# Side-chain changes in a minibinder for a DUF1273 family protein

The starting design was a 73-residue helical minibinder set against a DUF1273 family protein from Streptomycetaceae.

Target: MRVGITGHRSLSEKTEDMVKEAIRGVVGRQPADELVGVSCIAEGPDAWFAQAVLEHGGRLEVVVPALKYRETLPQRHRPIYDELIGRASEVHQTGLSDADPHAYMVGSEVLVGLADQLIAVWDGGPAHGYGGTADVVTYALRTGIPVRVVWPQGASRD

Starting binder: MSRKEAKRKARNEVFRKLKENPDVSDEELFEIQMEVFEEYGIYVDPELLSNPPMLKKLREMAKDYDDYEDLDR

Structure prediction before any mutation:
């Protein structure tokens, strides 16, 4: 099973813990030897998912949405990004130079194209900007990829 | 037909059926999806096809569905 991840990055601290646990639960349902997780390894759900896949014994594949992507990540996240991408079985480049909303959406489209199922950490609401979680969910549904929504009861965006 | 194209065409058929009969129940929409995906040889976990927020999203997308999109994608 090839599983992709998307989701809201800015979550309340309480929501963060609930989402991490829910992600581990969903990942744990898959036979480890058949599991391939696909992530761009942004801060938040992307990274938590990548960690859960590796902890479960699955394979990680990374999508790099732009050449300058790493430089746009928070400095505290860069060591985590480097560790996770270093453990990836494959790395997929879009080849775009600048990390902007267009590049993020192209990266998400590549990710969905590599997946049999998408996990969306998503409140069900509209995107706050182009390439947000709702846009990725819409793209997945248009291409026939099933979506599993992870939004624990009582969760909120900042 | 590639697997990617088969999945897209199956989803488009769901949209066409929903556009033709938009008042189907959530249970009926679940059954439509199961039947269409089976016709295209696509397995999907039934749990993912019955989620109420996703069914609402599908109904919204079906309203804007254009039958000619299938030929251009």

The binder's helix 1 lay along the target's Leu141 to Gly144 and reached Asp116. Its Asp45 and Glu47 paired with the target's Arg148, while helix 4 covered a nonpolar patch around target Leu141.

All structures and binding outcomes here were computed, not measured. Each mutant was compared with the parent, meaning the best design up to that point.

## Met61Phe

All told, the Met61Phe mutant was predicted to bind far more weakly. Met61, on helix 4, had rested against the target's Thr138, Leu141 and Arg142, and the mutant could not be placed reliably. A rigid ring may fit poorly where a flexible chain lay.

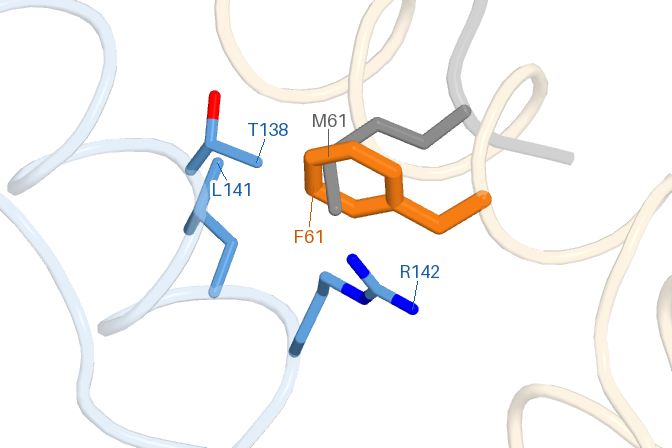
Met61Phe beside target Thr138, Leu141 and Arg142, with the old side chain gray, the new one orange and target residues blue. Only one of the repeated predictions is pictured each time, with dashes for its possible hydrogen bonds; only those that persist from model to model count as bonds in the text.

## Met54Asn

The computed verdict on Met54Asn was destabilizing for binding. Met54, also on helix 4, had covered the target's Val137, Leu141, Val147 and Val149. Asn left the binding mode uncertain, plausibly because a short polar amide is a poor partner for that greasy patch.

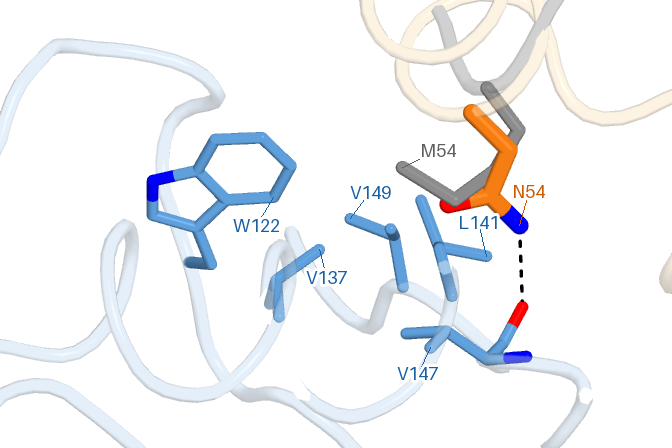
Met54Asn with target Val137, Leu141, Val147 and Val149.

## Lys7Tyr + Pro53Lys

Lys7Tyr + Pro53Lys rendered the binder more potent in the prediction, and this mutant became the parent. On helix 1, position 7 traded a salt bridge to target Asp116 for ring contacts along Gly144, Ile145 and Pro146. On helix 4, Lys53 reached the target's Asp123, Gly124 and Trp151, where Pro had made no lasting contact. Binder Lys4 also gained hydrogen bonds to the backbone of target Gly113 and Ala115. Neither change was tested alone.

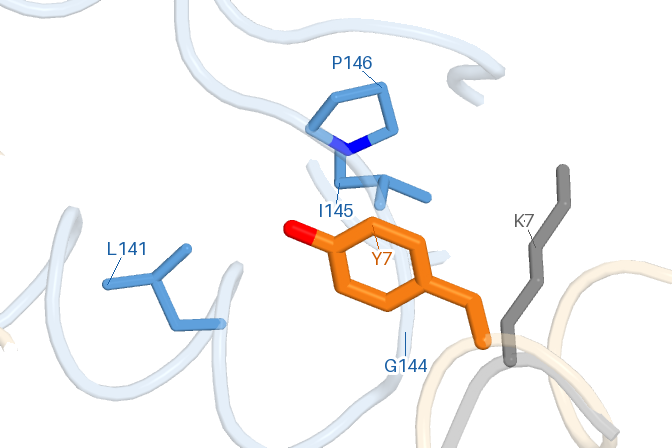
Lys7Tyr near target Gly144, Ile145 and Pro146, with the old binder laid onto the new pose.

## Arg8Phe + Leu48Thr + Met54Ile

Overall, Arg8Phe + Leu48Thr + Met54Ile was predicted to bind more strongly, and all three changes were carried forward. Phe8, on helix 1, only grazed the target's Arg142 and Thr143. Thr48, on helix 3, kept target Arg148 but lost Pro146 and Val147, while Ile54 held Leu141, Val147 and Val149 without Val137. Elsewhere, binder Arg3 gained a salt bridge to target Asp116, and Tyr7 settled against the same residue. This comparison alone could not divide the credit.

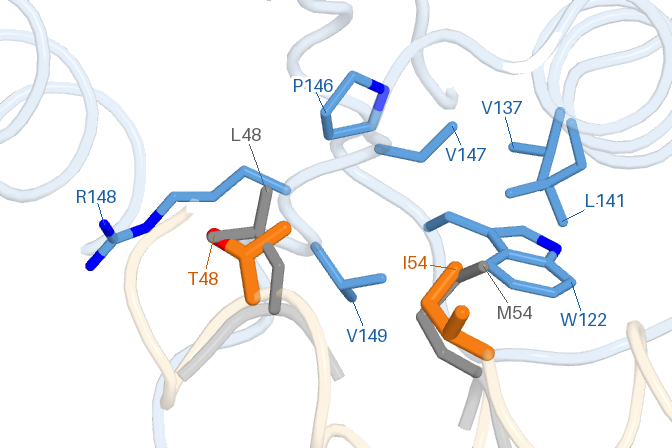
Met54Ile and Leu48Thr with target Leu141, Val147, Arg148 and Val149.

## Ile54Gln

Ile54Gln came out as strongly destabilizing for the modelled complex. Ile had sat on the target's Leu141, Val147 and Val149, whereas Gln gave no dependable placement. As with Asn, a polar amide seemed unsuited to this surface.

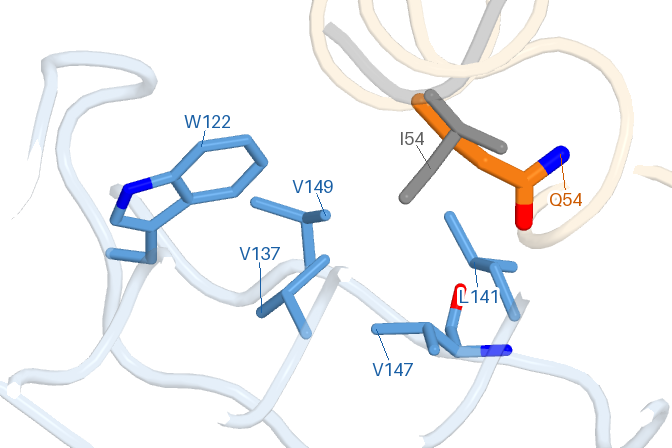
Ile54Gln with target Leu141, Val147 and Val149.

## Arg3His

Arg3His made the binder far less potent, as predicted from its structure. The salt bridge from helix 1 to target Asp116 disappeared, and His found no stable partner. Being shorter and mostly uncharged, it probably could not stand in for Arg.

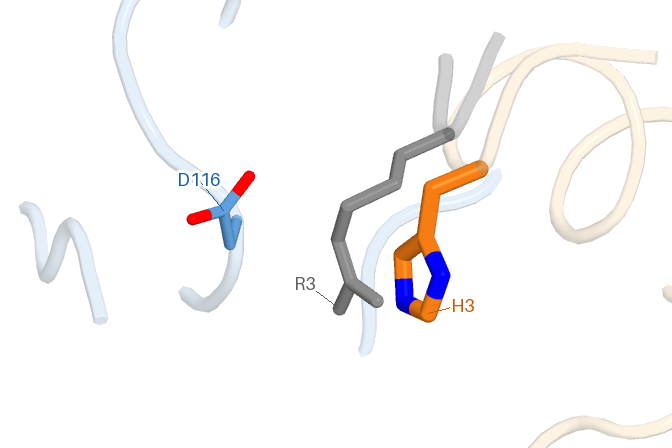
Arg3His with target Asp116.

## Asn51Trp

On balance, the Asn51Trp mutant was expected to bind more weakly. This loop position had touched target Val149, and Trp added Trp122 and Gly124. However, binder Lys4 lost its hydrogen bond to target Val112, Lys53 left Asp123, and Met61 left Thr138. The bulky ring may have gained local contact at the expense of the wider fit.

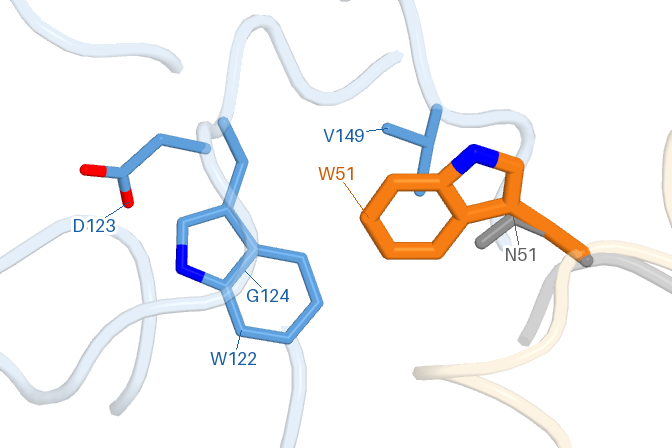
Asn51Trp among target Trp122, Gly124 and Val149.

## Arg3Lys + Ile54Leu + Lys57Arg

Arg3Lys + Ile54Leu + Lys57Arg was scored as strongly destabilizing for predicted binding. Lys3 kept the salt bridge to target Asp116, and Arg57, on helix 4, added a hydrogen bond to Thr138. Leu54 retained only Leu141, losing both target valines. That made Leu a reasonable suspect, though it was not isolated.

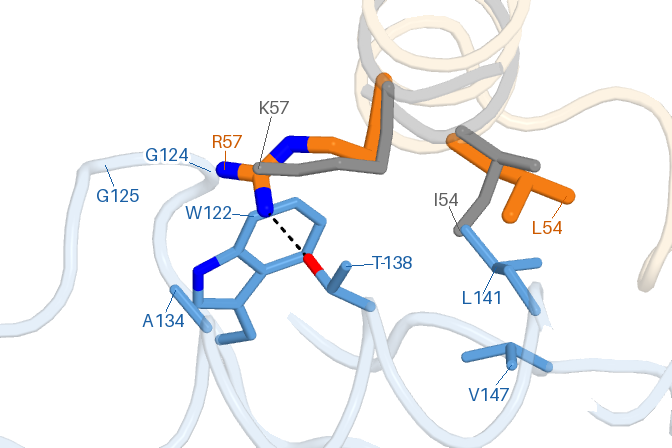
Ile54Leu and Lys57Arg with target Trp122, Thr138, Leu141 and Val147.

## Ile54Met

Ile54Met left the binder far less potent in the model. Met kept the target's Leu141 and Val147 but lost Val149, and binder Tyr7, Lys53 and Leu58 each lost a contact. This reversal suggested that Ile had contributed to the earlier three-change gain.

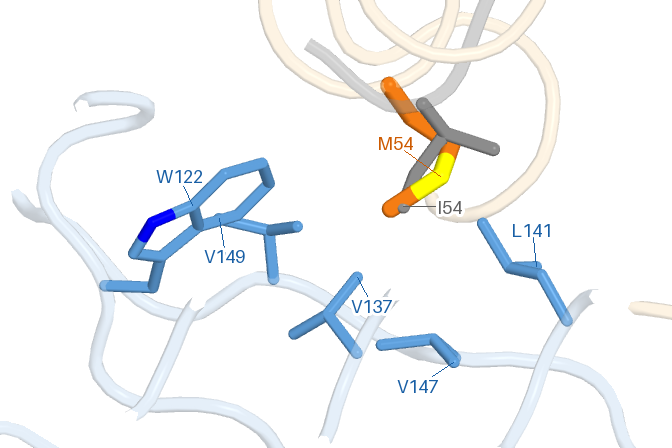
Ile54Met with target Leu141, Val147 and Val149.

## Glu47Lys

All told, Glu47Lys was predicted to bind far more weakly. Glu47, on helix 3, had formed a salt bridge with target Arg148, and the mutant had no trustworthy docked position. Swapping attraction for repulsion was the likely cause.

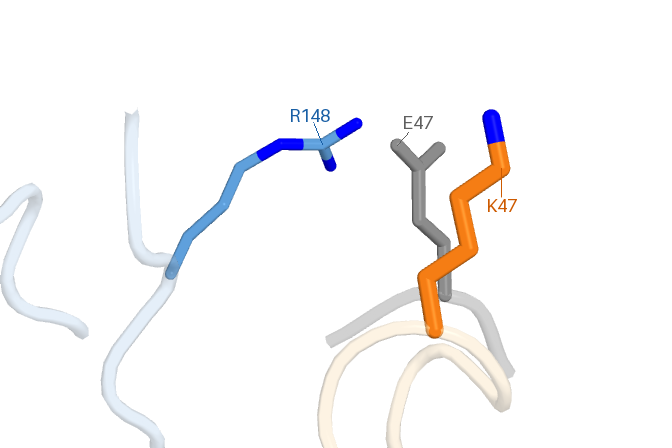
Glu47Lys with target Arg148.

## Ile54Val

For Ile54Val, the prediction was destabilizing for binding. Val kept target Leu141 but no longer reached Val147 or Val149, and binder Tyr7 came away from target Asp116. Val branches like Ile but is one carbon smaller, apparently too small to span the patch.

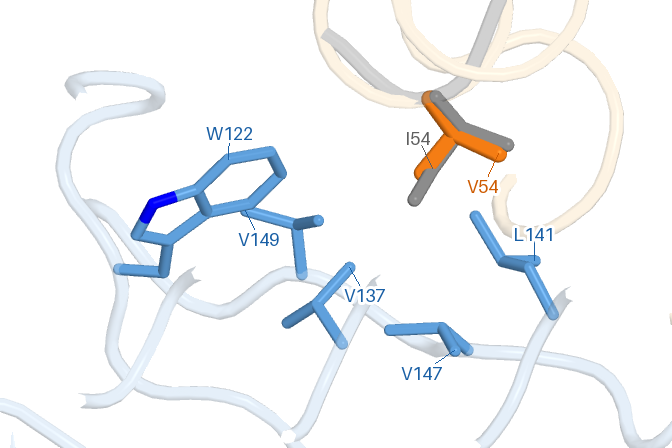
Ile54Val with target Leu141, Val147 and Val149.

## Glu47Asp + Lys53Arg

Glu47Asp + Lys53Arg rendered the binder far less potent by computation. The shorter Asp47 lost the bridge to target Arg148, and the pose shifted. Position 53 left the target's Trp122, Asp123 and Gly124 and ended up against its like-charged Arg2. Either change could have driven the shift.

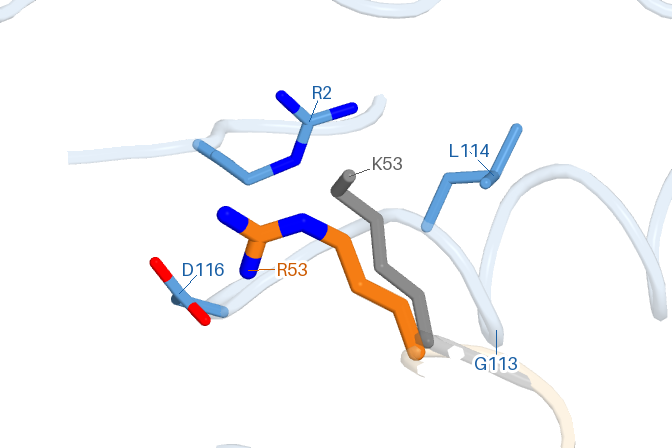
Lys53Arg near target Arg2, with the old binder laid onto the new pose.

## Ile54Phe

Overall, the Ile54Phe mutant was expected to bind far more weakly. The ring touched only target Leu141, giving up Val147 and Val149. Binder Lys53 gained a hydrogen bond to the backbone of target Asp123, but Tyr7, Lys53 and Lys57 lost other contacts. Extra nonpolar bulk evidently could not replace a matching shape.

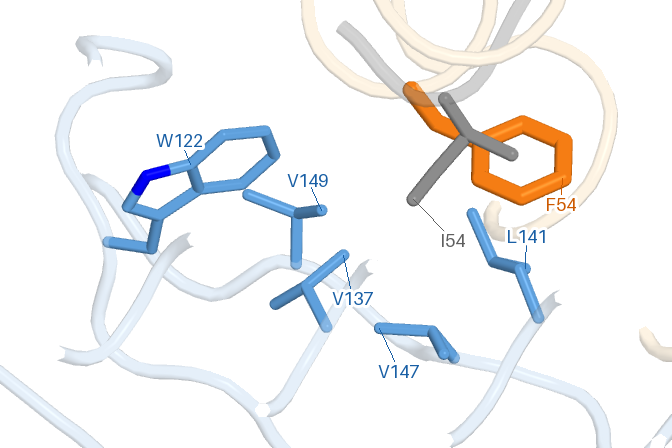
Ile54Phe with target Leu141, Val147 and Val149.

## Phe8Arg

Phe8Arg was computed to be stabilizing for binding and became the parent. Where Phe had merely brushed the target, the restored Arg8 made a backbone-to-backbone hydrogen bond with Thr143. Binder Arg11 also regained its bond to the backbone of target Leu141. Since Arg8 bonded through its main chain, the benefit may have come from how helix 1 sat. The earlier three-change mutant had probably improved despite Phe8.

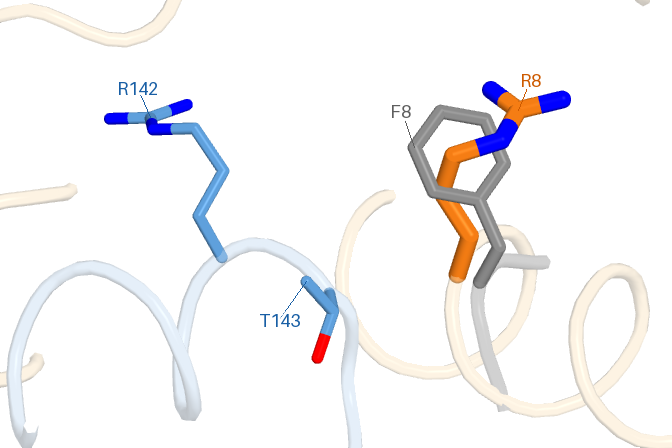
Phe8Arg with target Arg142 and Thr143.

## Ile54Gln in the Arg8 background

Ile54Gln rendered this parent far less potent in the prediction. Gln only skimmed the target's Leu141, Val147 and Val149. The binder also lost the Arg3 salt bridge and hydrogen bonds from Lys4 and Arg8, suggesting that a poor fit on helix 4 could unsettle helix 1.

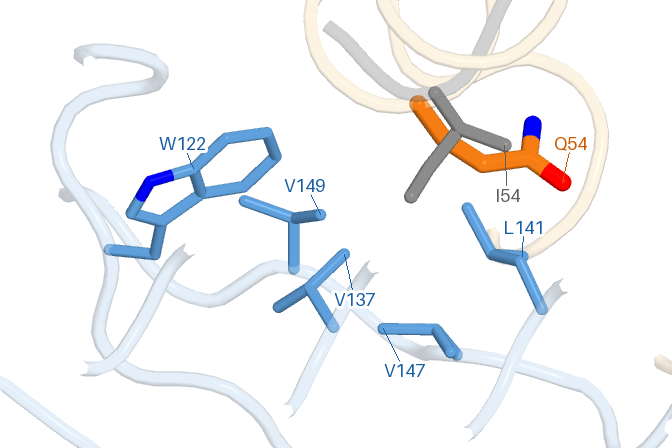
Ile54Gln against target Leu141, Val147 and Val149.

## Arg11Lys + Lys57Arg

On balance, Arg11Lys + Lys57Arg was predicted to bind more weakly. On helix 1, position 11 moved its hydrogen bond from the backbone of target Leu141 to that of Arg142. Binder Arg8 lost its bond to target Thr143, although Tyr7 gained one to Asp116. Arg57 kept the same contacts as Lys, which pointed toward Lys11 without proving it responsible.

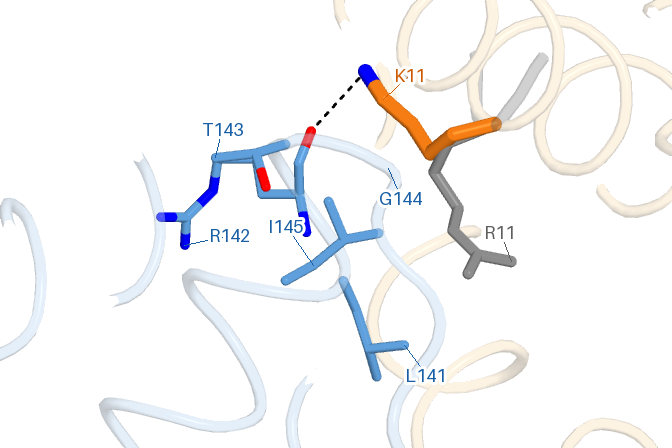
Arg11Lys along target Leu141, Arg142, Thr143 and Gly144.

## Ile54Met in the Arg8 background

The modelled verdict on Ile54Met was strongly destabilizing. Met kept all of Ile's target partners and added Val137, so local contacts did not explain the result. Farther away, binder Arg3 and Tyr7 both lost target Asp116, perhaps because Met seated the binder differently.

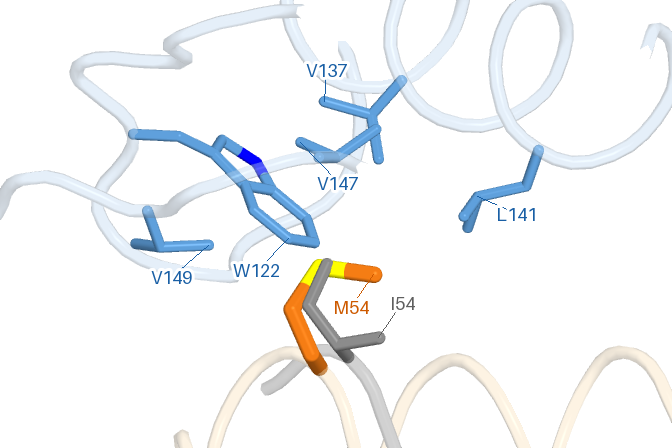
Ile54Met with target Val137, Leu141, Val147 and Val149.

## What this target wants from a binder

The best design came from the Phe8Arg step and carried Lys7Tyr + Leu48Thr + Pro53Lys + Met54Ile relative to the start. It was predicted to bind far better than the starting design, with a confidently modelled interface.

Final binder: MSRKEAYRKARNEVFRKLKENPDVSDEELFEIQMEVFEEYGIYVDPETLSNPKILKKLREMAKDYDDYEDLDR

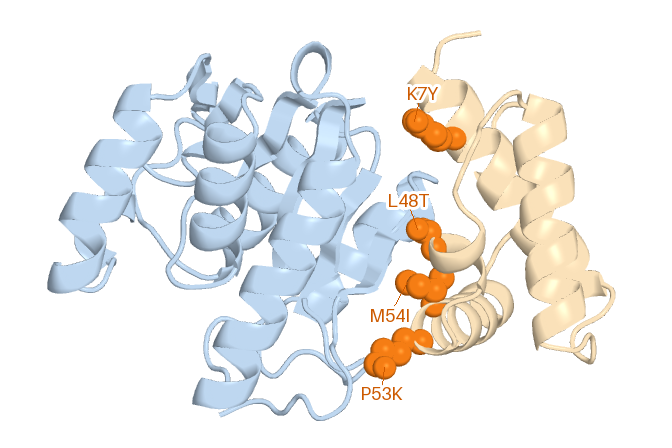
The final complex, with the target pale blue, the binder pale orange and side chains that differ from the start as orange spheres.

The predictions favored Ile at binder position 54, spanning the target's Leu141, Val147 and Val149. Polar, smaller, aromatic and more flexible replacements all fared worse. Nearby, they preferred Met61 to Phe and Asn51 to Trp.

Around that nonpolar center, they favored long side chains of complementary charge, with binder Arg3 facing target Asp116 and Glu47 facing Arg148. Binder Lys4, Arg8 and Arg11 supplied hydrogen bonds to the target's backbone. Tyr7, Thr48 and Lys53 belonged to improved mutants but were never tested singly.

The predictions argued against reversing the charge facing target Arg148, replacing binder Arg3 with His, and adding large rings at positions 8, 51, 54 or 61.